Biochemist: A phenylalanine flanked by arginines marks this site on ribosomal protein eL18, our target. Its sequence is: MPAPTGPTNPLLSKQIEELRRRGHMESSPFMLKLADELSRPERIRRDVDISRIERFVEKGETVVVPGKLLGDGIITKPVTIAAFSASATAKQKVEKAGGKVISIDELLKMNPKGSGVKIIG

The starting minibinder is: QRHLRAEARYTIRRDGRTYRSSVFGNYEDGEVHFVYYEDYDDDDDDEVAREFRRLARRFKREFRRLLQ

A model of the two together, with the target as the first chain:
């Protein structure tokens, strides 16, 4: 039985479908991996807060959260974070540190192959 | 036709916690791309993070060597 009940959000479902379509069309394992991570049932996906980002990344790196970015914690490094969604608090803290929060679509325009990108799950 | 794809998956178990990391390499038409995946259970251990970075560097060196 496919996991048809994992993503019930139509925006999430659309994102997953587009990632799979483009991942196959462009032969991009990066896009396919993102689709797989977003397809996990919500109750087993961990939300990622900015404190986890601060511990994992070096300044200037780009990361993608295949899910929701939350604003708990402190971030001091200027990093680019792509997420399916992000809290207003997370966006404010990341921008205050000199980084930015972007959408997955924006990330793919800049870096469709995911070169150098860290997927934080 | 020069294509090379490889993935290395690493698991470190320490103090009852499981830490996972992987590096995927993709070479196509003269371009090399590495993507990193990191999934840690709870609080990070700086030593584990350093070890995963060391392993990723080794994987990238070997991947590039295969292209020579």
């Amino acid at each position: 039985m496919p996991a048809p009940t994992g993503p019930t959000n139509p925006l999430l479902s659309k994102q997953i479908e587009e990632l799979r379509r483009r991942g196959h069309m462009e032969s991009s394992p990066f896009m396919l991996k993102l689709a797989d991570e977003l397809s996990r049932p919500e109750r087993i996906r961990r939300d990622v807060d900015i404190s986890r980002i601060e511990r994992f990344v070096e300044k200037g790196e780009t990361v993608v959260v295949p899910g929701k970015l939350l604003g708990d914690g402190i971030i001091t490094k200027p990093v680019t974070i792509a997420a399916f969604s992000a809290s207003a608090t997370a966006k404010q803290k990341v921008e205050k540190a000199g980084g930015k929060v972007i959408s997955i679509d924006e990330l793919l325009k800049m870096n469709p192959k995911g070169s150098g990108v860290k997927i934080i799950g | 036709q020069r294509h090379l794809r490889a993935e290395a998956r690493y698991t470190i178990r320490r103090d009852g916690r499981t830490y996972r990391s992987s590096v995927f390499g993709n070479y196509e038409d003269g371009e090399v791309h590495f993507v990193y995946y990191e999934d840690y259970d709870d609080d990070d251990d700086d030593e584990v993070a350093r070890e995963f970075r060391r392993l990723a560097r080794r994987f990238k060196r070997e991947f590039r060597r295969l292209l020579q």

Structural biologist: That phenylalanine is the target's F56. Nearby, the binder's third strand pairs with target residues G116 to G121. All structures and changes in binding here are computed, not measured.

Biochemist: Each step alters the reference, the best design so far. How does F24D+N26S compare with the start?

Structural biologist: It falls short in predicted affinity, with no reliable pose. In the binder's second strand, F24 rests on target P29, which N26 only grazes. Aspartate probably suits that nonpolar ring poorly, though the substitutions aren't separated.

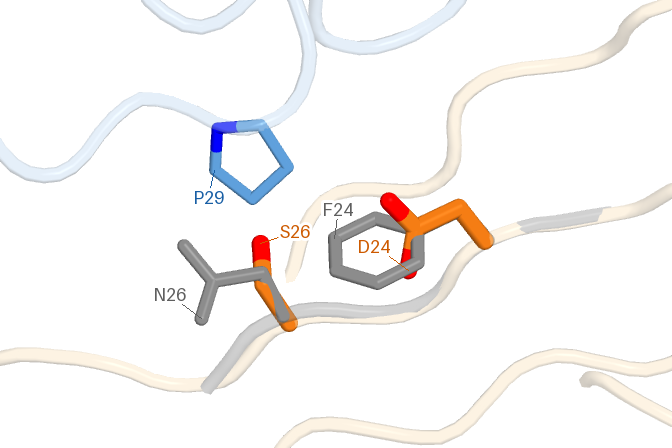
F24D+N26S overlaid on the earlier pose near target P29, with old side chains gray, new ones orange and target residues blue. The close-ups each come from a single predicted structure, whose polar contacts are dashed; the text counts only contacts that most of the models share.

Biochemist: Is D41P likely to hurt the interaction?

Structural biologist: No, it should help greatly, and it becomes the reference. Either loop residue only brushes the target, but binder D42 gains a salt bridge to target R52, and binder Y37 packs against target G121. Proline may stiffen the loop and so position its neighbours.

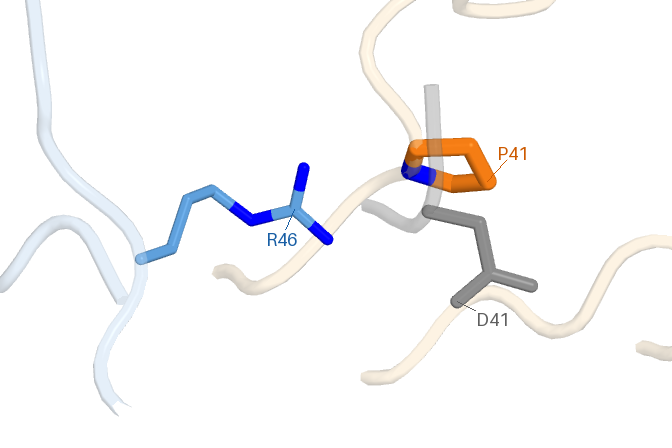
D41P beside target R46.

Biochemist: Rate F34Y as positive, negative or null for affinity.

Structural biologist: Negative, the prediction says. This third-strand position keeps its backbone hydrogen bonding with target G116, but binder Y37 and D39 lose target G121, and D39 also loses target R52. The added hydroxyl may shift the strand.

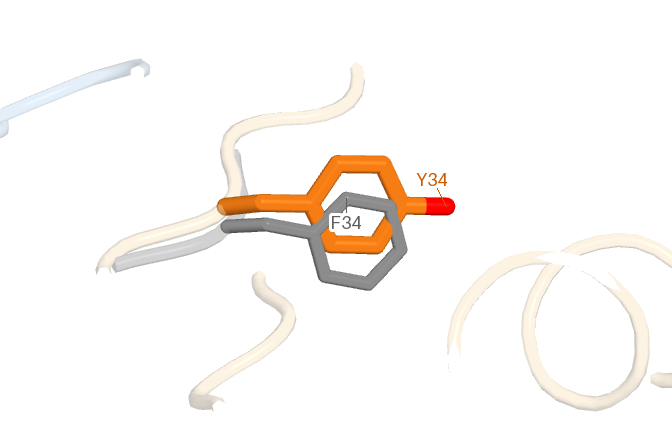
F34Y, with no target residue close enough to draw.

Biochemist: Is P41A harmful or helpful?

Structural biologist: Very harmful, as modelled. Proline's light touch on target R46 and R52 disappears, as do the contacts of binder Y37 with target G121 and binder D39 with target R52. A new bridge from binder D46 to target R55 doesn't compensate. Alanine also lacks aspartate's charge, so proline's rigidity seems to be what counts.

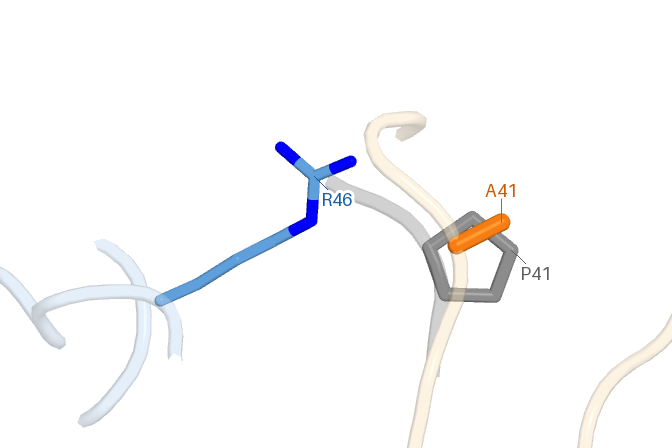
P41A near target R46.

Biochemist: How does N26S+E28D compare with the reference?

Structural biologist: It outperforms it in predicted affinity, and both substitutions carry forward. In the second strand, serine gives up asparagine's faint contacts with target S27, P29 and K113, while the shorter acid keeps the salt bridge to K113. The contacts show no clear cause.

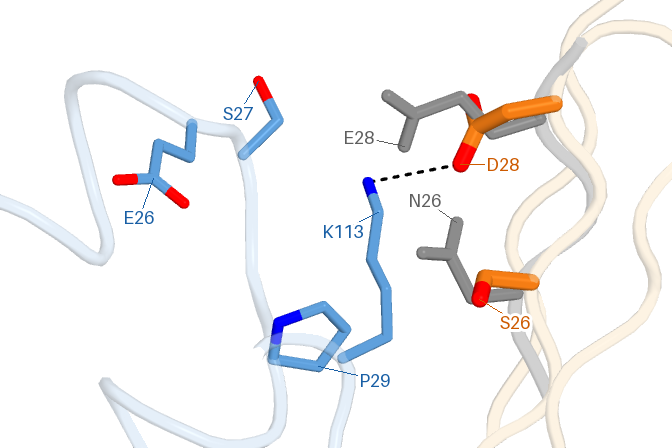
N26S+E28D with target E26, S27, P29 and K113.

Biochemist: Is D15R+F24Y likely to hurt?

Structural biologist: Yes, it is expected to. Binder loop position 15 has no lasting target contact either way. F24 lies against target P29 and K33, whereas tyrosine keeps only P29. That lost packing may matter, but so may the charge reversal.

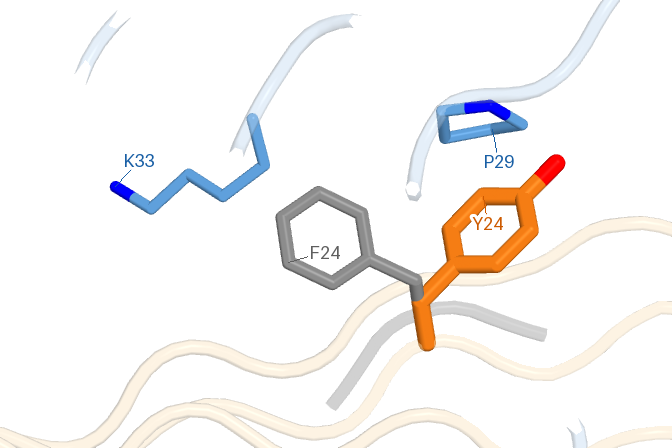
F24Y beside target P29 and K33.

Biochemist: How would you rate F24Y+R58E?

Structural biologist: Negative, most likely, by the prediction. Tyrosine again misses target K33, and binder R5 loses its hydrogen bond to the backbone of target S27. Position 58, in the binder's helix, makes no sustained contact with either charge.

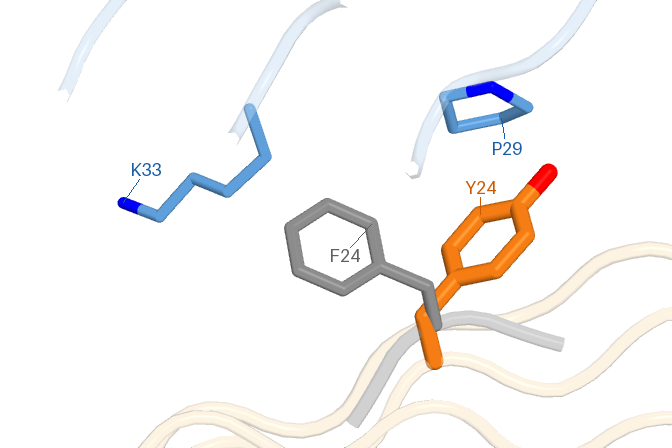
F24Y from F24Y+R58E, with target P29 and K33.

Biochemist: Is F24Y+D44I harmful or helpful?

Structural biologist: Harmful, in the model. In the binder's loop, isoleucine trades aspartate's salt bridge with target R55 for a backbone hydrogen bond and packing on target F56. Binder A49 and R53 also reach F56, and binder D46 bridges to R55. However, binder D39 loses target R52 and G121, and Y24 misses target K33, which may outweigh the gains.

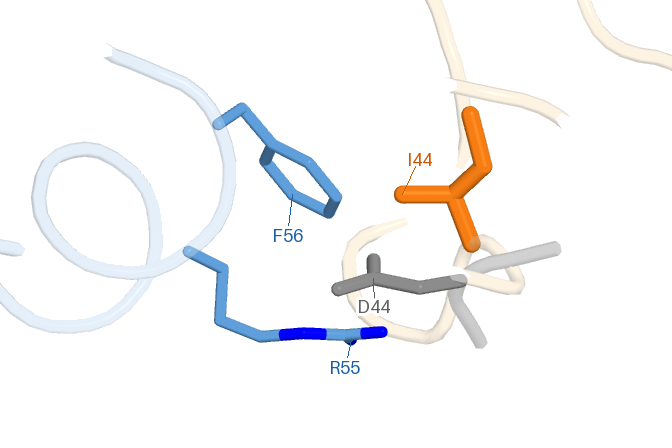
D44I with target R55 and F56.

Biochemist: Where does F24Q+V32N+P41R stand against the reference?

Structural biologist: Far short in predicted binding, with no dependable pose. It removes the aromatic ring against target P29 and K33, a third-strand valine grazing target S115, and the loop proline. Arginine near target R46 and R52 could be repelled, but no substitution can be singled out.

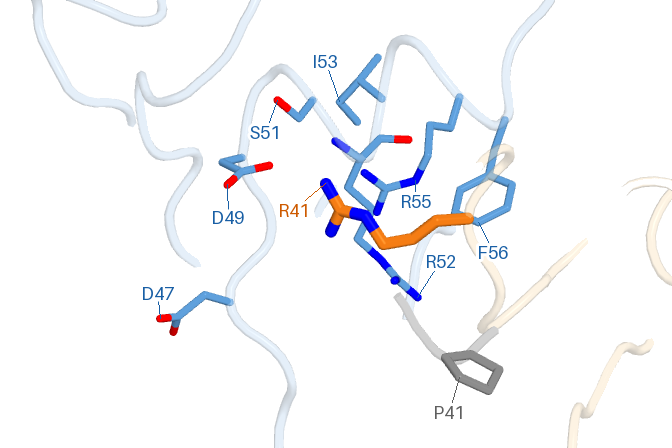
P41R overlaid on the earlier pose, near target R52, R55 and F56.

Biochemist: Would F24Y+G25A+A49I hurt the interaction?

Structural biologist: No, it is predicted to help, and this is the new reference. Here Y24 keeps both target P29 and K33. Binder R5 adds packing on P29, and binder R53 hydrogen-bonds to the backbone of target F56, though it nears the like-charged target K118. Neither strand residue A25 nor helix residue I49 holds a target contact, so they may act through the fold. Given its earlier showings, tyrosine alone can't take the credit.

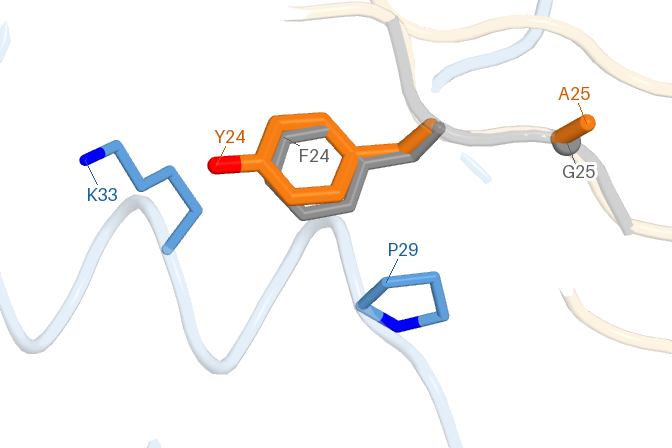
F24Y+G25A near target P29 and K33.

Biochemist: Positive, negative or null for Y24D+D42E?

Structural biologist: Strongly negative, as computed. Aspartate loses target K33 and scarcely reaches P29. In the loop, glutamate bridges to target R46, abandoning D42's bridge to target R52 and backbone hydrogen bond to R55. Either loss could be responsible.

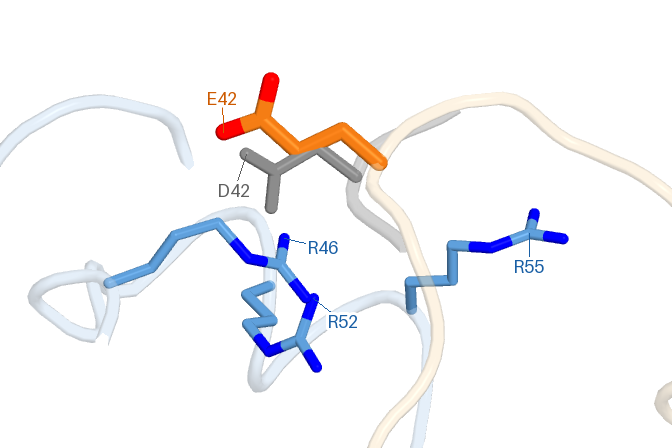
D42E among target R46, R52 and R55.

Biochemist: Does D28E+R53T harm or help?

Structural biologist: It harms predicted binding greatly. Glutamate keeps the bridge to target K113 and adds packing there, but threonine in the helix loses arginine's hydrogen bond to target F56. Binder R5 also slips off target P29, and Y24 off K33. Ending the like-charge encounter with target K118 apparently isn't enough to offset this.

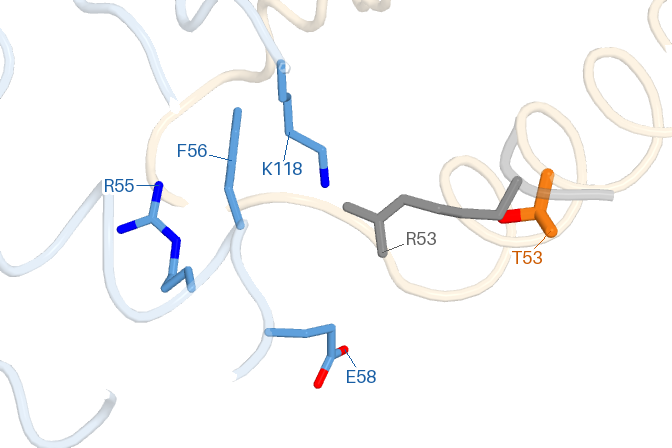
R53T with target R55, F56, E58 and K118.

Biochemist: How does H33Y+P41D compare?

Structural biologist: It falls far short in the prediction, with no trustworthy pose. Third-strand H33 packs against target K113 and S115 and hydrogen-bonds to S115, where tyrosine may be too bulky. But undoing the proline could itself explain much of the drop.

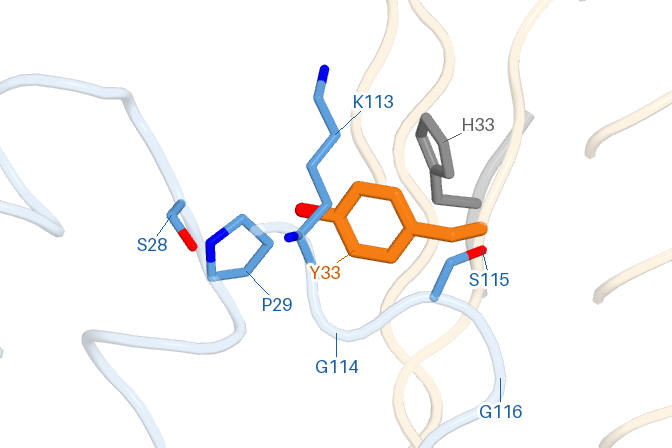
H33Y overlaid on the earlier pose, near target P29 and K113 to G116.

Biochemist: Is F34A likely to hurt?

Structural biologist: Yes, the expected loss is large. Backbone pairing with target G116 survives, so the contacts don't explain it. Since tyrosine also fares worse, I infer that phenylalanine's size and nonpolar tip support the binder's own structure.

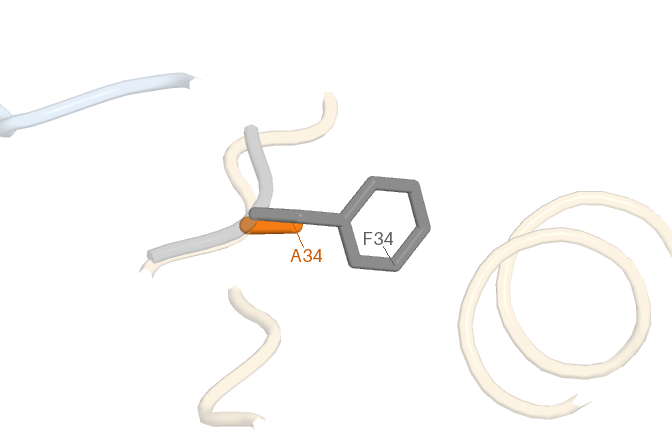
F34A, with no target residue near enough to show.

Biochemist: What is your rating for D46P+F52L?

Structural biologist: Positive for predicted affinity, so both join the reference. Neither position in the binder's helix engages the target steadily, before or after, and binder V35 even loses target I119. Proline might suit the start of the helix, or leucine its packing, but that is conjecture.

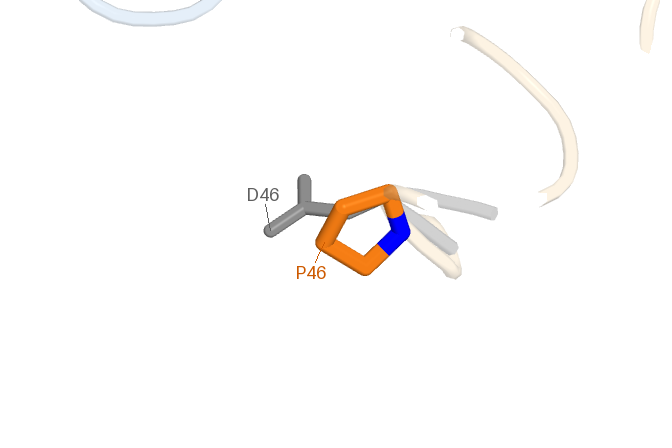
D46P, with no target residue within drawing range.

Biochemist: Is V35G+D39Y+R53Y harmful or helpful?

Structural biologist: Severely harmful, the model suggests, and no convincing pose emerges. In the third strand, V35 packs against target F30 and G114, and D39 bridges to target R46 and R52. Binder R53 holds target F56's backbone and bridges to target E58. Glycine removes a nonpolar side chain and the tyrosines remove complementary charges, so each could contribute.

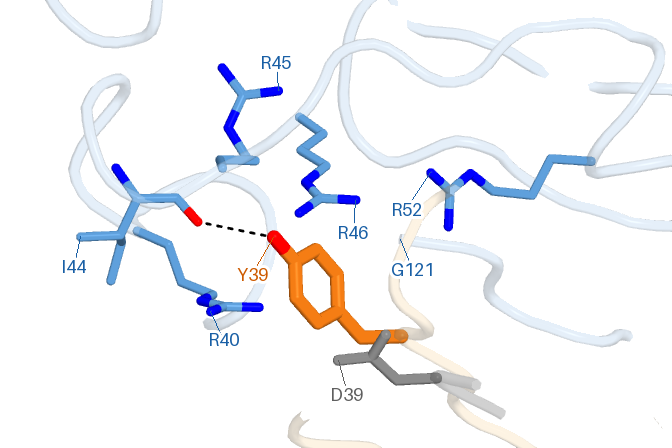
D39Y near target R46, R52 and G121.

Biochemist: And how does Y37H compare with the reference?

Structural biologist: Its predicted affinity is far lower. This third-strand tyrosine lies against target K33, E37, I119 and G121. Histidine gains a hydrogen bond to K33 but loses G121. Binder R5, D39 and R53 also lose their links to target S27, R52 and E58, respectively. The larger ring probably seats the whole interface better.

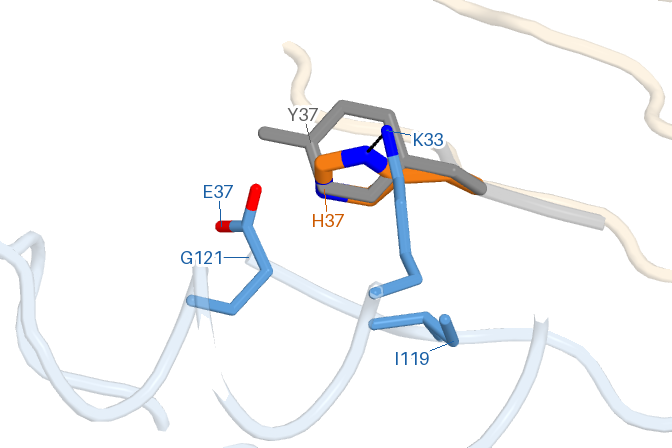
Y37H with target K33, E37, I119 and G121.

Biochemist: Which design is best overall?

Structural biologist: The one carrying F24Y+G25A+N26S+E28D+D41P+D46P+A49I+F52L. It has a confidently modelled interface and is predicted to bind far better than the start: QRHLRAEARYTIRRDGRTYRSSVYASYDDGEVHFVYYEDYPDDDDPEVIRELRRLARRFKREFRRLLQ

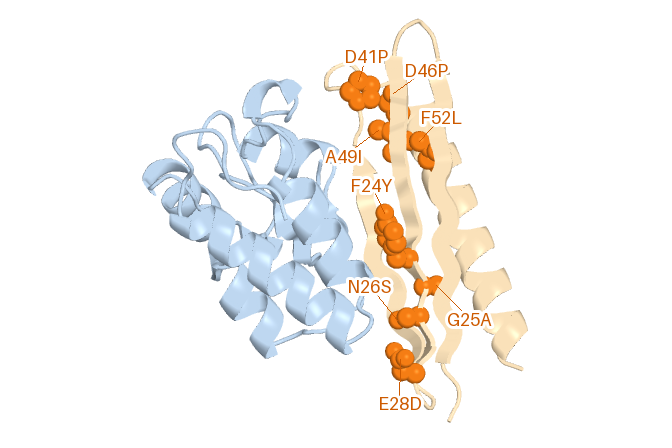
The final complex, with the target pale blue, the binder pale orange and side chains differing from the start as orange spheres.

Biochemist: What does this target want from a binder?

Structural biologist: The predictions favor a strand whose backbone, at binder F34, Y36 and E38, pairs with target G116 to G121. Single substitutions give the firmest support to phenylalanine at binder position 34, tyrosine at 37 and proline at 41.

Less directly, they favor an aromatic ring at 24 against target P29 and K33, histidine at 33 by target S115, and valine at 35 on target F30. Acids answer the target's positive charges: binder D28 meets K113, E38 meets K118, and D39, D42 and D44 serve the cluster of R46, R52 and R55. Binder Y40 and I49 cover target F56, while binder R53 reaches its backbone and target E58.

They argue against shrinking the aromatic residues or giving up the loop proline and, more tentatively, against putting an acid on target P29 or stripping acids from beside the target's arginines.